# Side-chain replacements in an antibody Fv against ThiS

The target is the sulfur carrier protein ThiS from Betaproteobacteria.

Target sequence: MTPPPPEATVHFNDHPLPCPEGLTLAALLEQQGVNPARVATALNARFVPREARAQTPLRAGDVVVTFEAIVGG

Starting Fv, with heavy (HC) and light (LC) chains each numbered sequentially: VH: QVQLQESGAGLVKPSETLSLTCGVAGGSISNSMLSWIRQPPGKGLEWIGEIESGGSTNYNPSLKSRVTISVDTSKSQFSLKLSSVTAADTAVYYCARFAFSAPTLTAKYYWGQGTLVTVSS VL: DIQMTQSPSILSASVGDRVTITCRASQSIGKKVAWYQQKPGKAPTLVIYDASKLQSGVPSRFSGTESGTEFTLTISSLQPDDFATYYCQQYYSDSLTFGQGTKLEIK

Folding the sequences together gives this model.
């Protein structure tokens, strides 16, 4: 009996989260209750501008980091 | 050493456009949130708006109809234009930068020293 | 817009005093509050973020608390360098707002 494969996950600020097919960066922020206007985002150490988040698919093993913009916000 | 420097005319006539530029020394303004804040003499701070280095803007609703913030990453500069000014727009204007590094997971905050703009005939 | 109502407007105190400055948000904003210190002729500097977290390099006599929509900045033993104007600021919404400021001055 082979063990089941590991579930697909992304890392969000060091939190592993499920990565279902079709998950986007914009959807991840919404699911986590993040105000998209108050953060800058990086995917795999690359900046993703706000306008591109909805068209940025996530894949298992991806690393998402948010930077909270206090004054700039 | 100053990383941000506001520049522009210190005196603006009523009904004209206030125009300021913020220069960023020592590197690129990529990976930044860039902001303008003002403070009338002897009064509190008011956020004007912001621009992400990718071009996305967000403005104070009370000023939105008169505000344009722009960025030129090739010159490491961003700007403020405030149209149709009155005496109520007299203030010290600050630029500010939230600079983040995705590879190192760090962020730093910088403020310019401020520049007074007086709206007077 | 979220209003940040800051009190008192002026606070007179002596070196060594414990002082508290209060800021009330007009709605629930979680912990999305920052506190700034501003000295005359200078830009503001960040003291506290996320309601209670000390910015790097800020002395440990500074602290922040949150209870519902009320936020406090406390200086446990006031030093000469701490006389300044203090502002709270919410960063919960798309439009950022500051409190009107508290001038902390020598009694």
């Amino acid at each position: 009996m082979t063990p089941p494969p590991p579930e697909a996950t992304v890392h969000f600020n060091d939190h592993p989260l499920p990565c279902p097919e079709g998950l986007t960066l914009a959807a991840l922020l919404e699911q986590q209750g993040v105000n998209p206007a108050r953060v800058a985002t990086a995917l795999n150490a690359r900046f993703v501008p706000r306008e591109a988040r909805a068209q940025t698919p996530l894949r298992a093993g991806d690393v998402v980091v948010t930077f909270e913009a206090i004054v700039g916000g | 050493q100053v990383q941000l420097q506001e520049s522009g005319a210190g005196l603006v006539k009523p009904s004209e456009t206030l125009s300021l530029t913020c220069g960023v020394a020592g590197g690129s303004i990529s990976n930044s949130m860039l902001s303008w804040i003002r403070q009338p003499p002897g009064k509190g701070l008011e956020w004007i708006g912001e621009i992400e280095s990718g071009g996305s803007t967000n403005y104070n609703p009370s000023l939105k109809s008169r505000v344009t913030i722009s960025v030129d990453t090739s010159k490491s500069q961003f700007s403020l234009k405030l149209s149709s000014v009155t005496a109520a727009d007299t203030a010290v204007y600050y630029c500010a930068r939230f600079a983040f590094s995705a590879p190192t997971l760090t962020a730093k905050y910088y403020w310019g020293q401020g520049t007074l703009v007086t709206v007077s005939s | 817009d979220i209003q940040m109502t800051q009190s008192p407007s002026i606070l007179s105190a002596s070196v060594g005093d414990r002082v508290t400055i209060t800021c009330r948000a007009s709605q629930s904003i979680g912990k999305k509050v920052a506190w700034y210190q501003q000295k005359p002729g200078k830009a503001p500097t960040l003291v506290i973020y996320d309601a209670s977290k000390l910015q790097s390099g800020v002395p440990s006599r500074f602290s922040g608390t949150e209870s519902g929509t009320e936020f406090t900045l406390t200086i446990s033993s006031l030093q000469p360098d701490d006389f300044a104007t203090y502002y709270c600021q919410q960063y919960y919404s798309d439009s950022l707002t500051f409190g009107q400021g508290t001038k902390l001055e020598i009694k």

All structures and binding effects here are computed, so experiments might show something different.

## HC Met33 to Tyr, Gly54 to Ser and Phe98 to Val

By the model's reckoning, this variant binds more weakly than the starting design, which remains the baseline. HC Tyr33 adds a hydrogen bond to the target's Val39 backbone, and HC Ser54 meets target Pro49. HC Val98, however, gives up the phenylalanine's packing on target Phe67, Glu68 and Ala69. The cost cannot be assigned to one replacement.

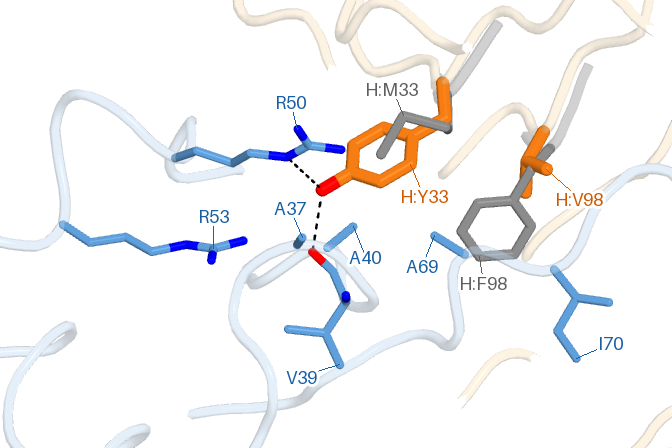
HC Met33 to Tyr and Phe98 to Val near target Val39, Arg50 and Ala69, with old side chains gray, new ones orange and target residues blue. Throughout, dashed lines are the polar contacts of just the one model drawn; the text follows the consensus of the predictions, so the two can differ.

## HC Met33 to Phe and Ser101 to Arg

After these replacements, the binder is predicted to lose affinity. HC Phe33 keeps the methionine's contacts and adds target Val39 and Ala40, while HC Arg101 finds no stable partner. The contacts do not explain the loss.

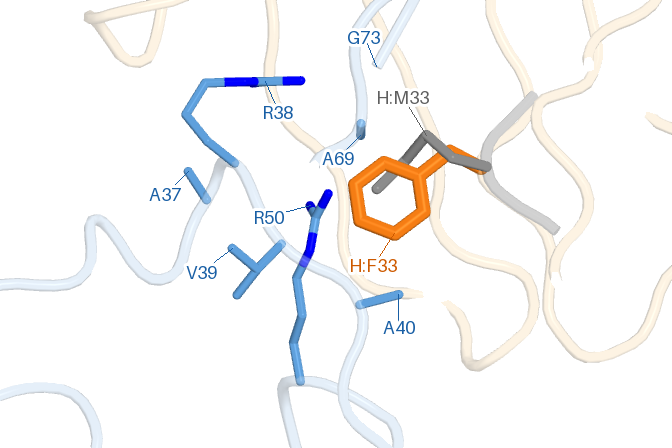
HC Met33 to Phe near target Val39, Ala40, Arg50 and Ala69.

## HC Pro103 to Leu; LC Gln89 to Val and Asp94 to Leu

For this combination, modelled binding gets worse. LC Asp94 hydrogen-bonds to target Asn35 and rests against Ala37, whereas leucine only grazes them, plausibly a poor match for this polar spot. The other replaced residues contact little before or after.

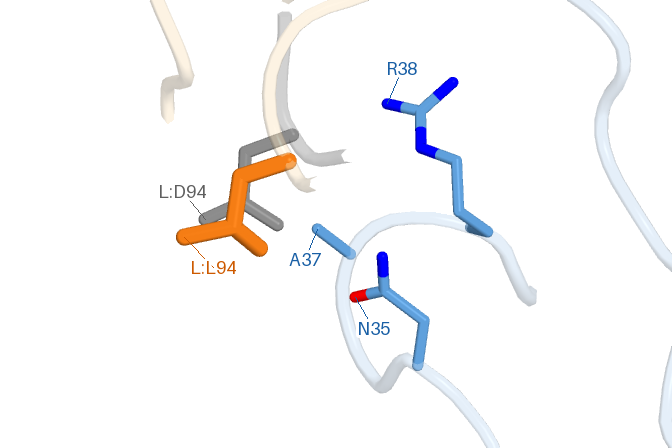
LC Asp94 to Leu beside target Asn35, Ala37 and Arg38.

## HC Gly54 to Asn; LC Tyr49 to Phe

The prediction for this pair: a worse binder. LC Phe49 loosens the framework's contact with target Ile70. HC Asn54 stays peripheral, but nearby HC Glu52 and Ser56 lose packing on target Phe47 and Arg50, respectively, perhaps because the loop prefers a flexible glycine.

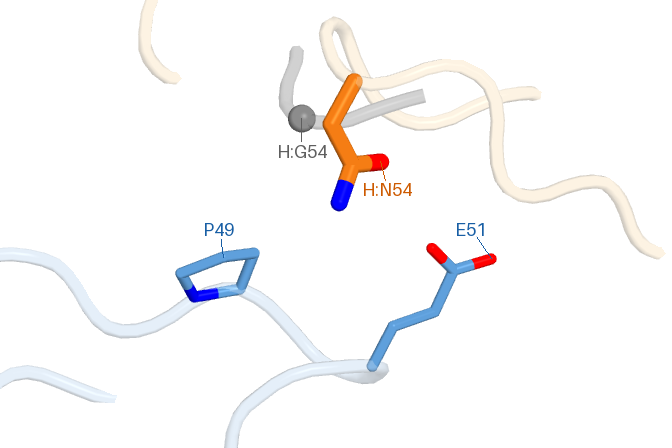
HC Gly54 to Asn near target Pro49 and Glu51.

## HC Leu105 to Gly; LC Leu96 to Glu

The model rates this variant a weaker binder than the baseline. LC Glu96 gains a salt bridge to target Arg38 but places a charge against nonpolar Val71. HC Gly105 loses the leucine's packing on target Val65. Either drawback could outweigh the new ion pair.

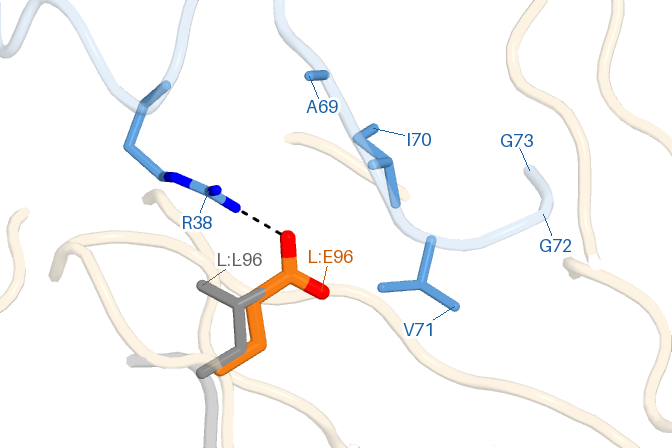
LC Leu96 to Glu near target Arg38 and Val71.

## HC Glu52 to Asn and Phe98 to Leu; LC Ser93 to Gln

With these replacements, predicted affinity falls steeply. The variant cannot be placed reliably on the target, so its contacts are unknown. In the baseline, HC Glu52 holds target Arg50 by a salt bridge and a hydrogen bond to its backbone, making the lost charge one possible cause.

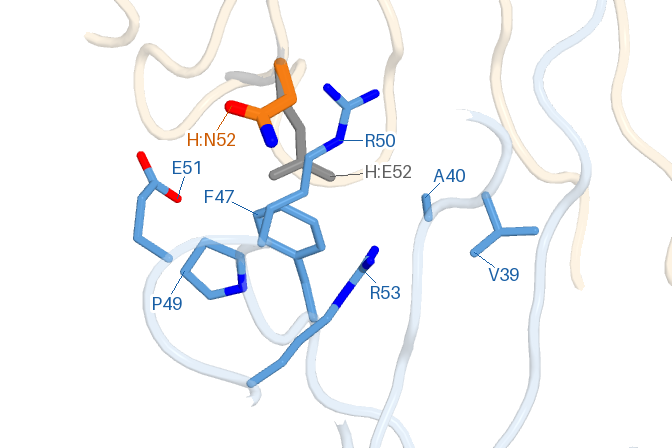
HC Glu52 to Asn, overlaid on the baseline pose, near target Phe47, Arg50 and Glu51.

## HC Glu50 to Asp; LC Tyr91 to Leu and Leu96 to Trp

Here, computed binding weakens. The shorter HC Asp50 still pairs with target Arg38 but no longer with Arg50, and LC Leu91 loses packing on target Glu68. LC Trp96 spreads onto target Ala69 and Ile70, yet the broader contact brings no net benefit.

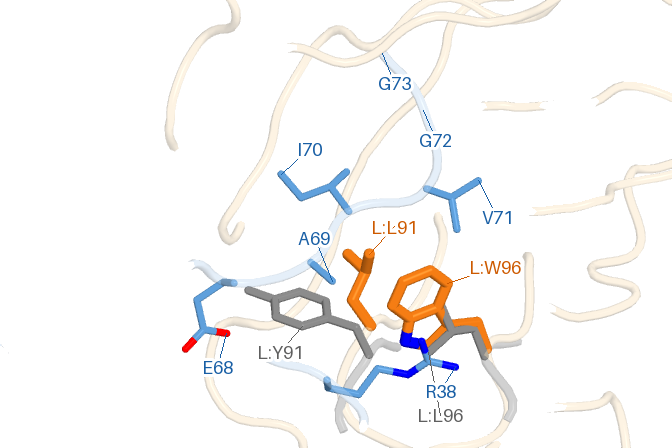
LC Leu96 to Trp and Tyr91 to Leu near target Arg38, Glu68 and Ile70.

## HC Ser56 to Met and Asn58 to Trp; LC Leu96 to His

The expected result: a far worse binder. No dependable pose emerges. In the baseline, all three positions lie near target Arg38 or Arg50, so bulkier side chains might crowd those arginines.

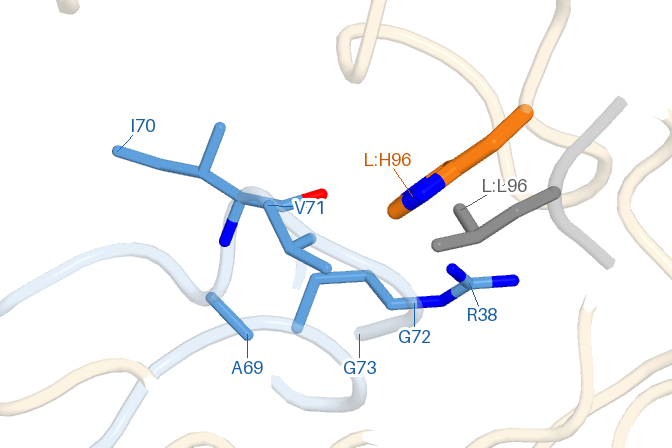
LC Leu96 to His with target Arg38 and Val71.

## HC Asn31 to Glu, Ser35 to Asn and Phe100 to His

By the model's estimate, this variant binds about as well as the baseline, and it is not carried forward. HC Glu31 settles against target Phe47, and HC Asn35 reaches target Val71. HC His100 retains the phenylalanine's contacts with target Ala40, Phe47 and Phe67, suggesting that another flat ring can fit there.

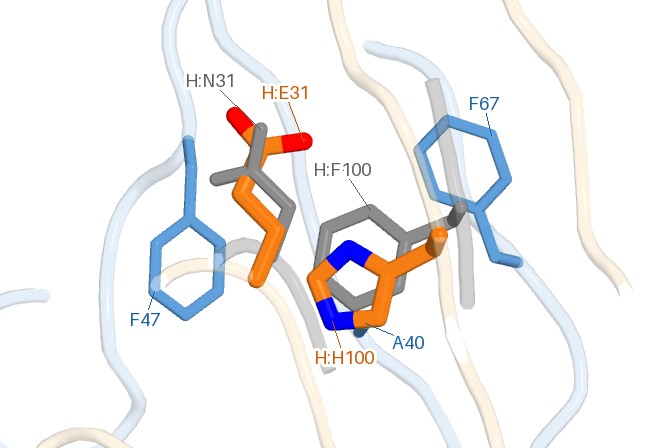
HC Phe100 to His and Asn31 to Glu near target Ala40, Phe47 and Phe67.

## HC Glu50 to Gln and Pro103 to Ala

After these replacements, predicted affinity is level with the baseline, which is retained. HC Gln50 trades salt bridges with target Arg38 and Arg50 for hydrogen bonds to Arg38 and the Ala37 backbone. Target Arg50 also loses its salt bridge with HC Glu52 but gains a hydrogen bond to HC Asn58. Neutral polar contacts apparently compensate, while HC Ala103 stays peripheral.

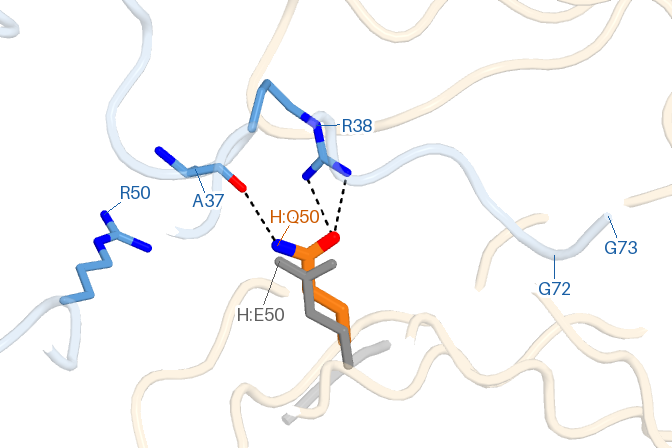
HC Glu50 to Gln near target Ala37, Arg38 and Arg50.

## HC Ala102 to Glu; LC Ser93 to Arg and Leu96 to Met

For this set, modelled binding gets much worse, and the pose is too uncertain to interpret. In the baseline, HC Ala102 sits against target Ala45, and the LC Ser93 backbone hydrogen-bonds to target Arg38. Crowding at the former site or charge repulsion at the latter may contribute.

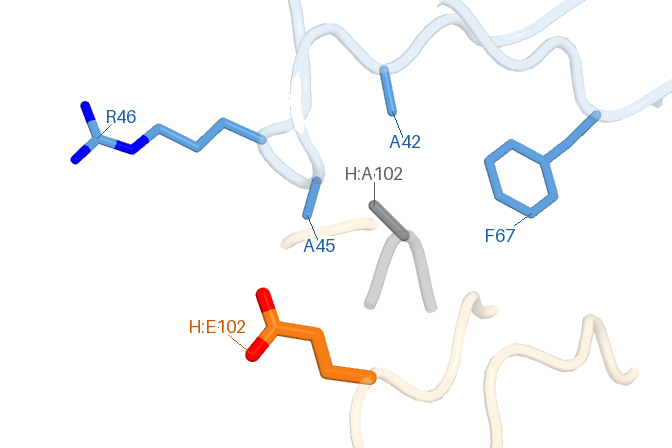
HC Ala102 to Glu, overlaid on the baseline pose, near target Ala45 and Arg46.

## HC Ser35 to Phe; LC Tyr92 to Phe

The prediction for this pair: a better binder, which becomes the baseline. HC Ser35 has no stable target contact, whereas phenylalanine reaches target Ala69 and Val71. LC Phe92 keeps the backbone hydrogen bond to target Asn35, and LC Leu46 gains contact with target Ile70. Filling nonpolar space at HC position 35 is a likely explanation, although neither replacement is tested alone.

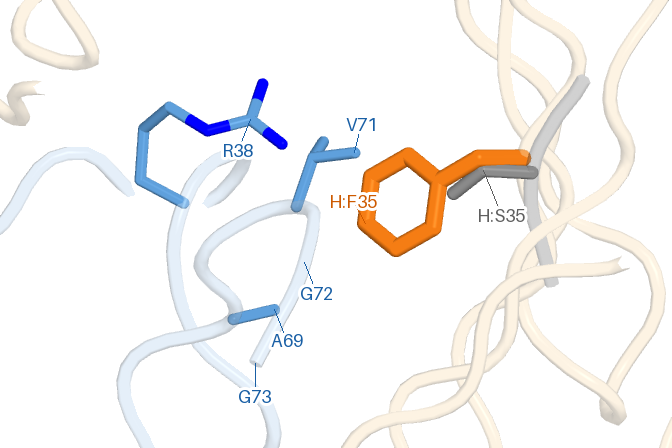
HC Ser35 to Phe near target Ala69 and Val71.

## HC Asn31 to Ser and Phe98 to Val; LC Lys32 to Arg

The model judges this variant about as good a binder as the baseline, which stays. HC Ser31 meets target Phe47, and LC Arg32 preserves the salt bridge to target Glu68. HC Val98 again sheds packing on target Phe67, Glu68 and Ala69, so the ring appears dispensable in this setting.

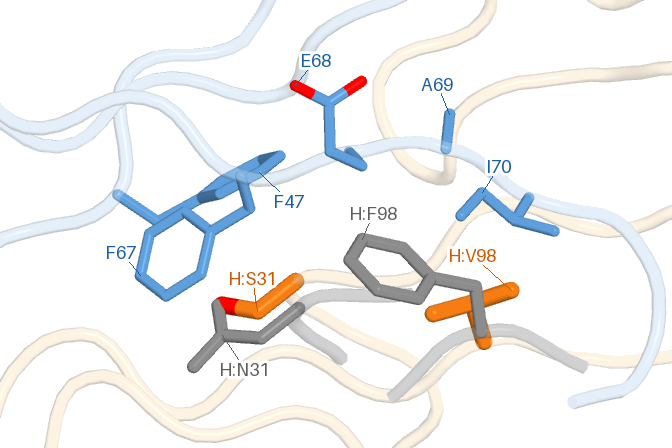
HC Phe98 to Val and Asn31 to Ser near target Phe47, Phe67 and Ala69.

## HC Phe100 to Tyr; LC Tyr91 to His and Asp94 to Asn

Following these replacements, the binder shows a computed loss in affinity. HC Tyr100 and LC Asn94 keep their predecessors' contacts, while LC His91 retains target Ile70 but loses Glu68. These modest changes do not clearly account for the result.

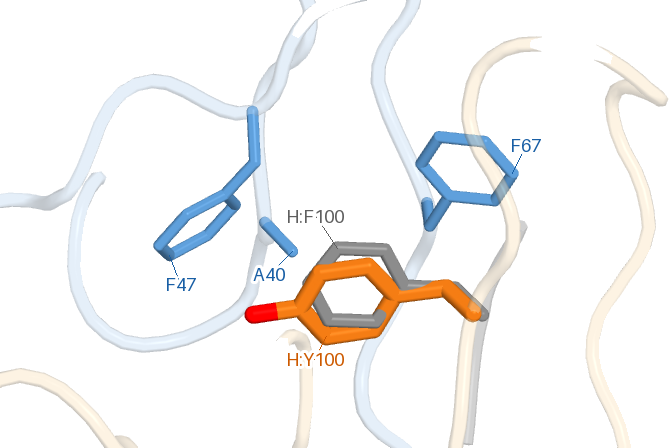
HC Phe100 to Tyr near target Ala40, Phe47 and Phe67.

## HC Ser101 to Asn and Leu105 to Ile; LC Tyr91 to Lys

Here, predicted binding improves, and all three replacements enter the baseline. LC Lys91 keeps contact with target Ile70 and exchanges packing on Glu68 for a hydrogen bond to the Ala69 backbone. HC Ile105 still covers target Val65, and HC Asn101 only brushes target Phe67. Lysine's amine suits a backbone carbonyl, but its contribution is not isolated.

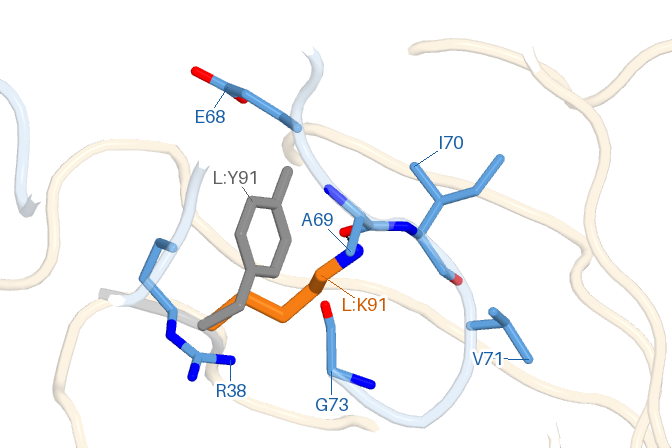
LC Tyr91 to Lys near target Glu68, Ala69 and Ile70.

## HC Pro103 to Asp and Ala107 to Asn; LC Lys91 to Tyr

The modelled outcome: essentially no change in binding, so the baseline stands. LC Tyr91 regains target Glu68 and forfeits the bond to Ala69, while the new HC residues contact little. Packing also returns between HC Ile37 and target Val71. The tie cautions against crediting lysine alone for the preceding gain.

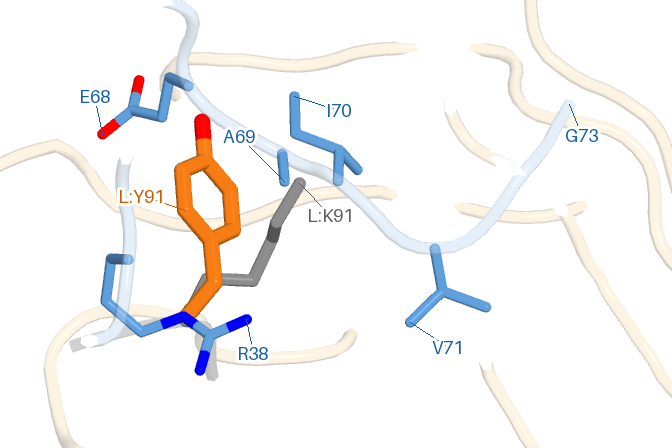
LC Lys91 to Tyr near target Glu68, Ala69 and Ile70.

## HC Glu50 to Thr and Ser56 to Asp

By the model's reckoning, this variant binds far more weakly than the baseline. HC Thr50 engages neither target Arg38 nor Arg50, and HC Glu52 loses its salt bridge too. HC Asp56 pairs with target Arg50 but lies near the like-charged Glu51. An acid in this location apparently cannot replace the original network.

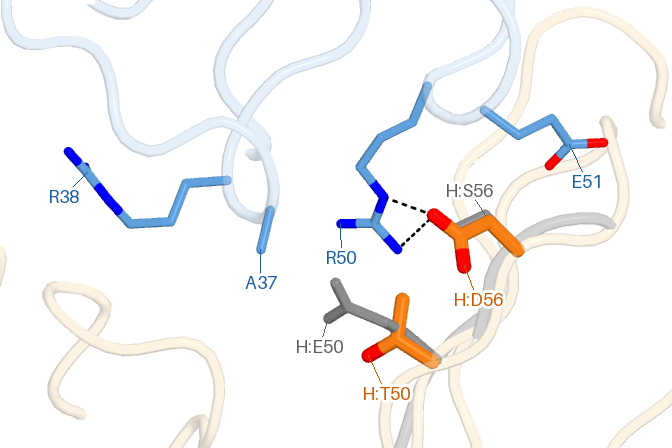
HC Ser56 to Asp and Glu50 to Thr near target Arg38, Arg50 and Glu51.

## Final design and what the predictions favor

The best design carries HC Ser35 to Phe, Ser101 to Asn and Leu105 to Ile, with LC Tyr91 to Lys and Tyr92 to Phe. It is predicted to bind better than the starting Fv, with moderate confidence in the modelled interface.

Final sequence: VH: QVQLQESGAGLVKPSETLSLTCGVAGGSISNSMLFWIRQPPGKGLEWIGEIESGGSTNYNPSLKSRVTISVDTSKSQFSLKLSSVTAADTAVYYCARFAFNAPTITAKYYWGQGTLVTVSS VL: DIQMTQSPSILSASVGDRVTITCRASQSIGKKVAWYQQKPGKAPTLVIYDASKLQSGVPSRFSGTESGTEFTLTISSLQPDDFATYYCQQKFSDSLTFGQGTKLEIK

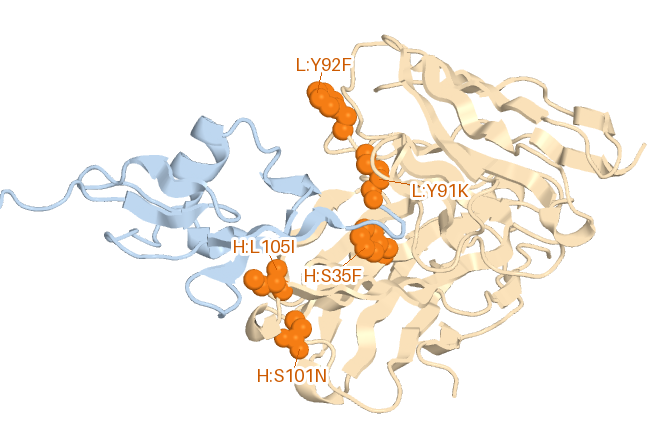
The final complex, with the target pale blue, the binder pale orange and side chains that differ from the start as orange spheres.

The predictions favor long polar partners for target Arg38 and Arg50. HC Glu50 and Glu52 fill this role, and glutamine is tolerated at HC position 50. Elsewhere, LC Asp94 hydrogen-bonds to target Asn35, and lysine or arginine at LC position 32 pairs with target Glu68.

They also favor covering the target's nonpolar surface: HC Phe35 on Ala69 and Val71, a ring such as HC Phe100 on Ala40, Phe47 and Phe67, and leucine or isoleucine at HC position 105 on Val65. Lysine or tyrosine serves at LC position 91, beside target Ile70.

Changes that accompany weaker predicted binding include shortening HC Glu50, neutralizing HC Glu52, aromatic residues at HC position 33, glycine at HC position 105, and replacing LC Ser93, Asp94 or Leu96. Because every variant combines replacements, these are cautions about single positions and not firm rules. An added salt bridge or broader contact often fails to help when existing contacts are lost alongside it.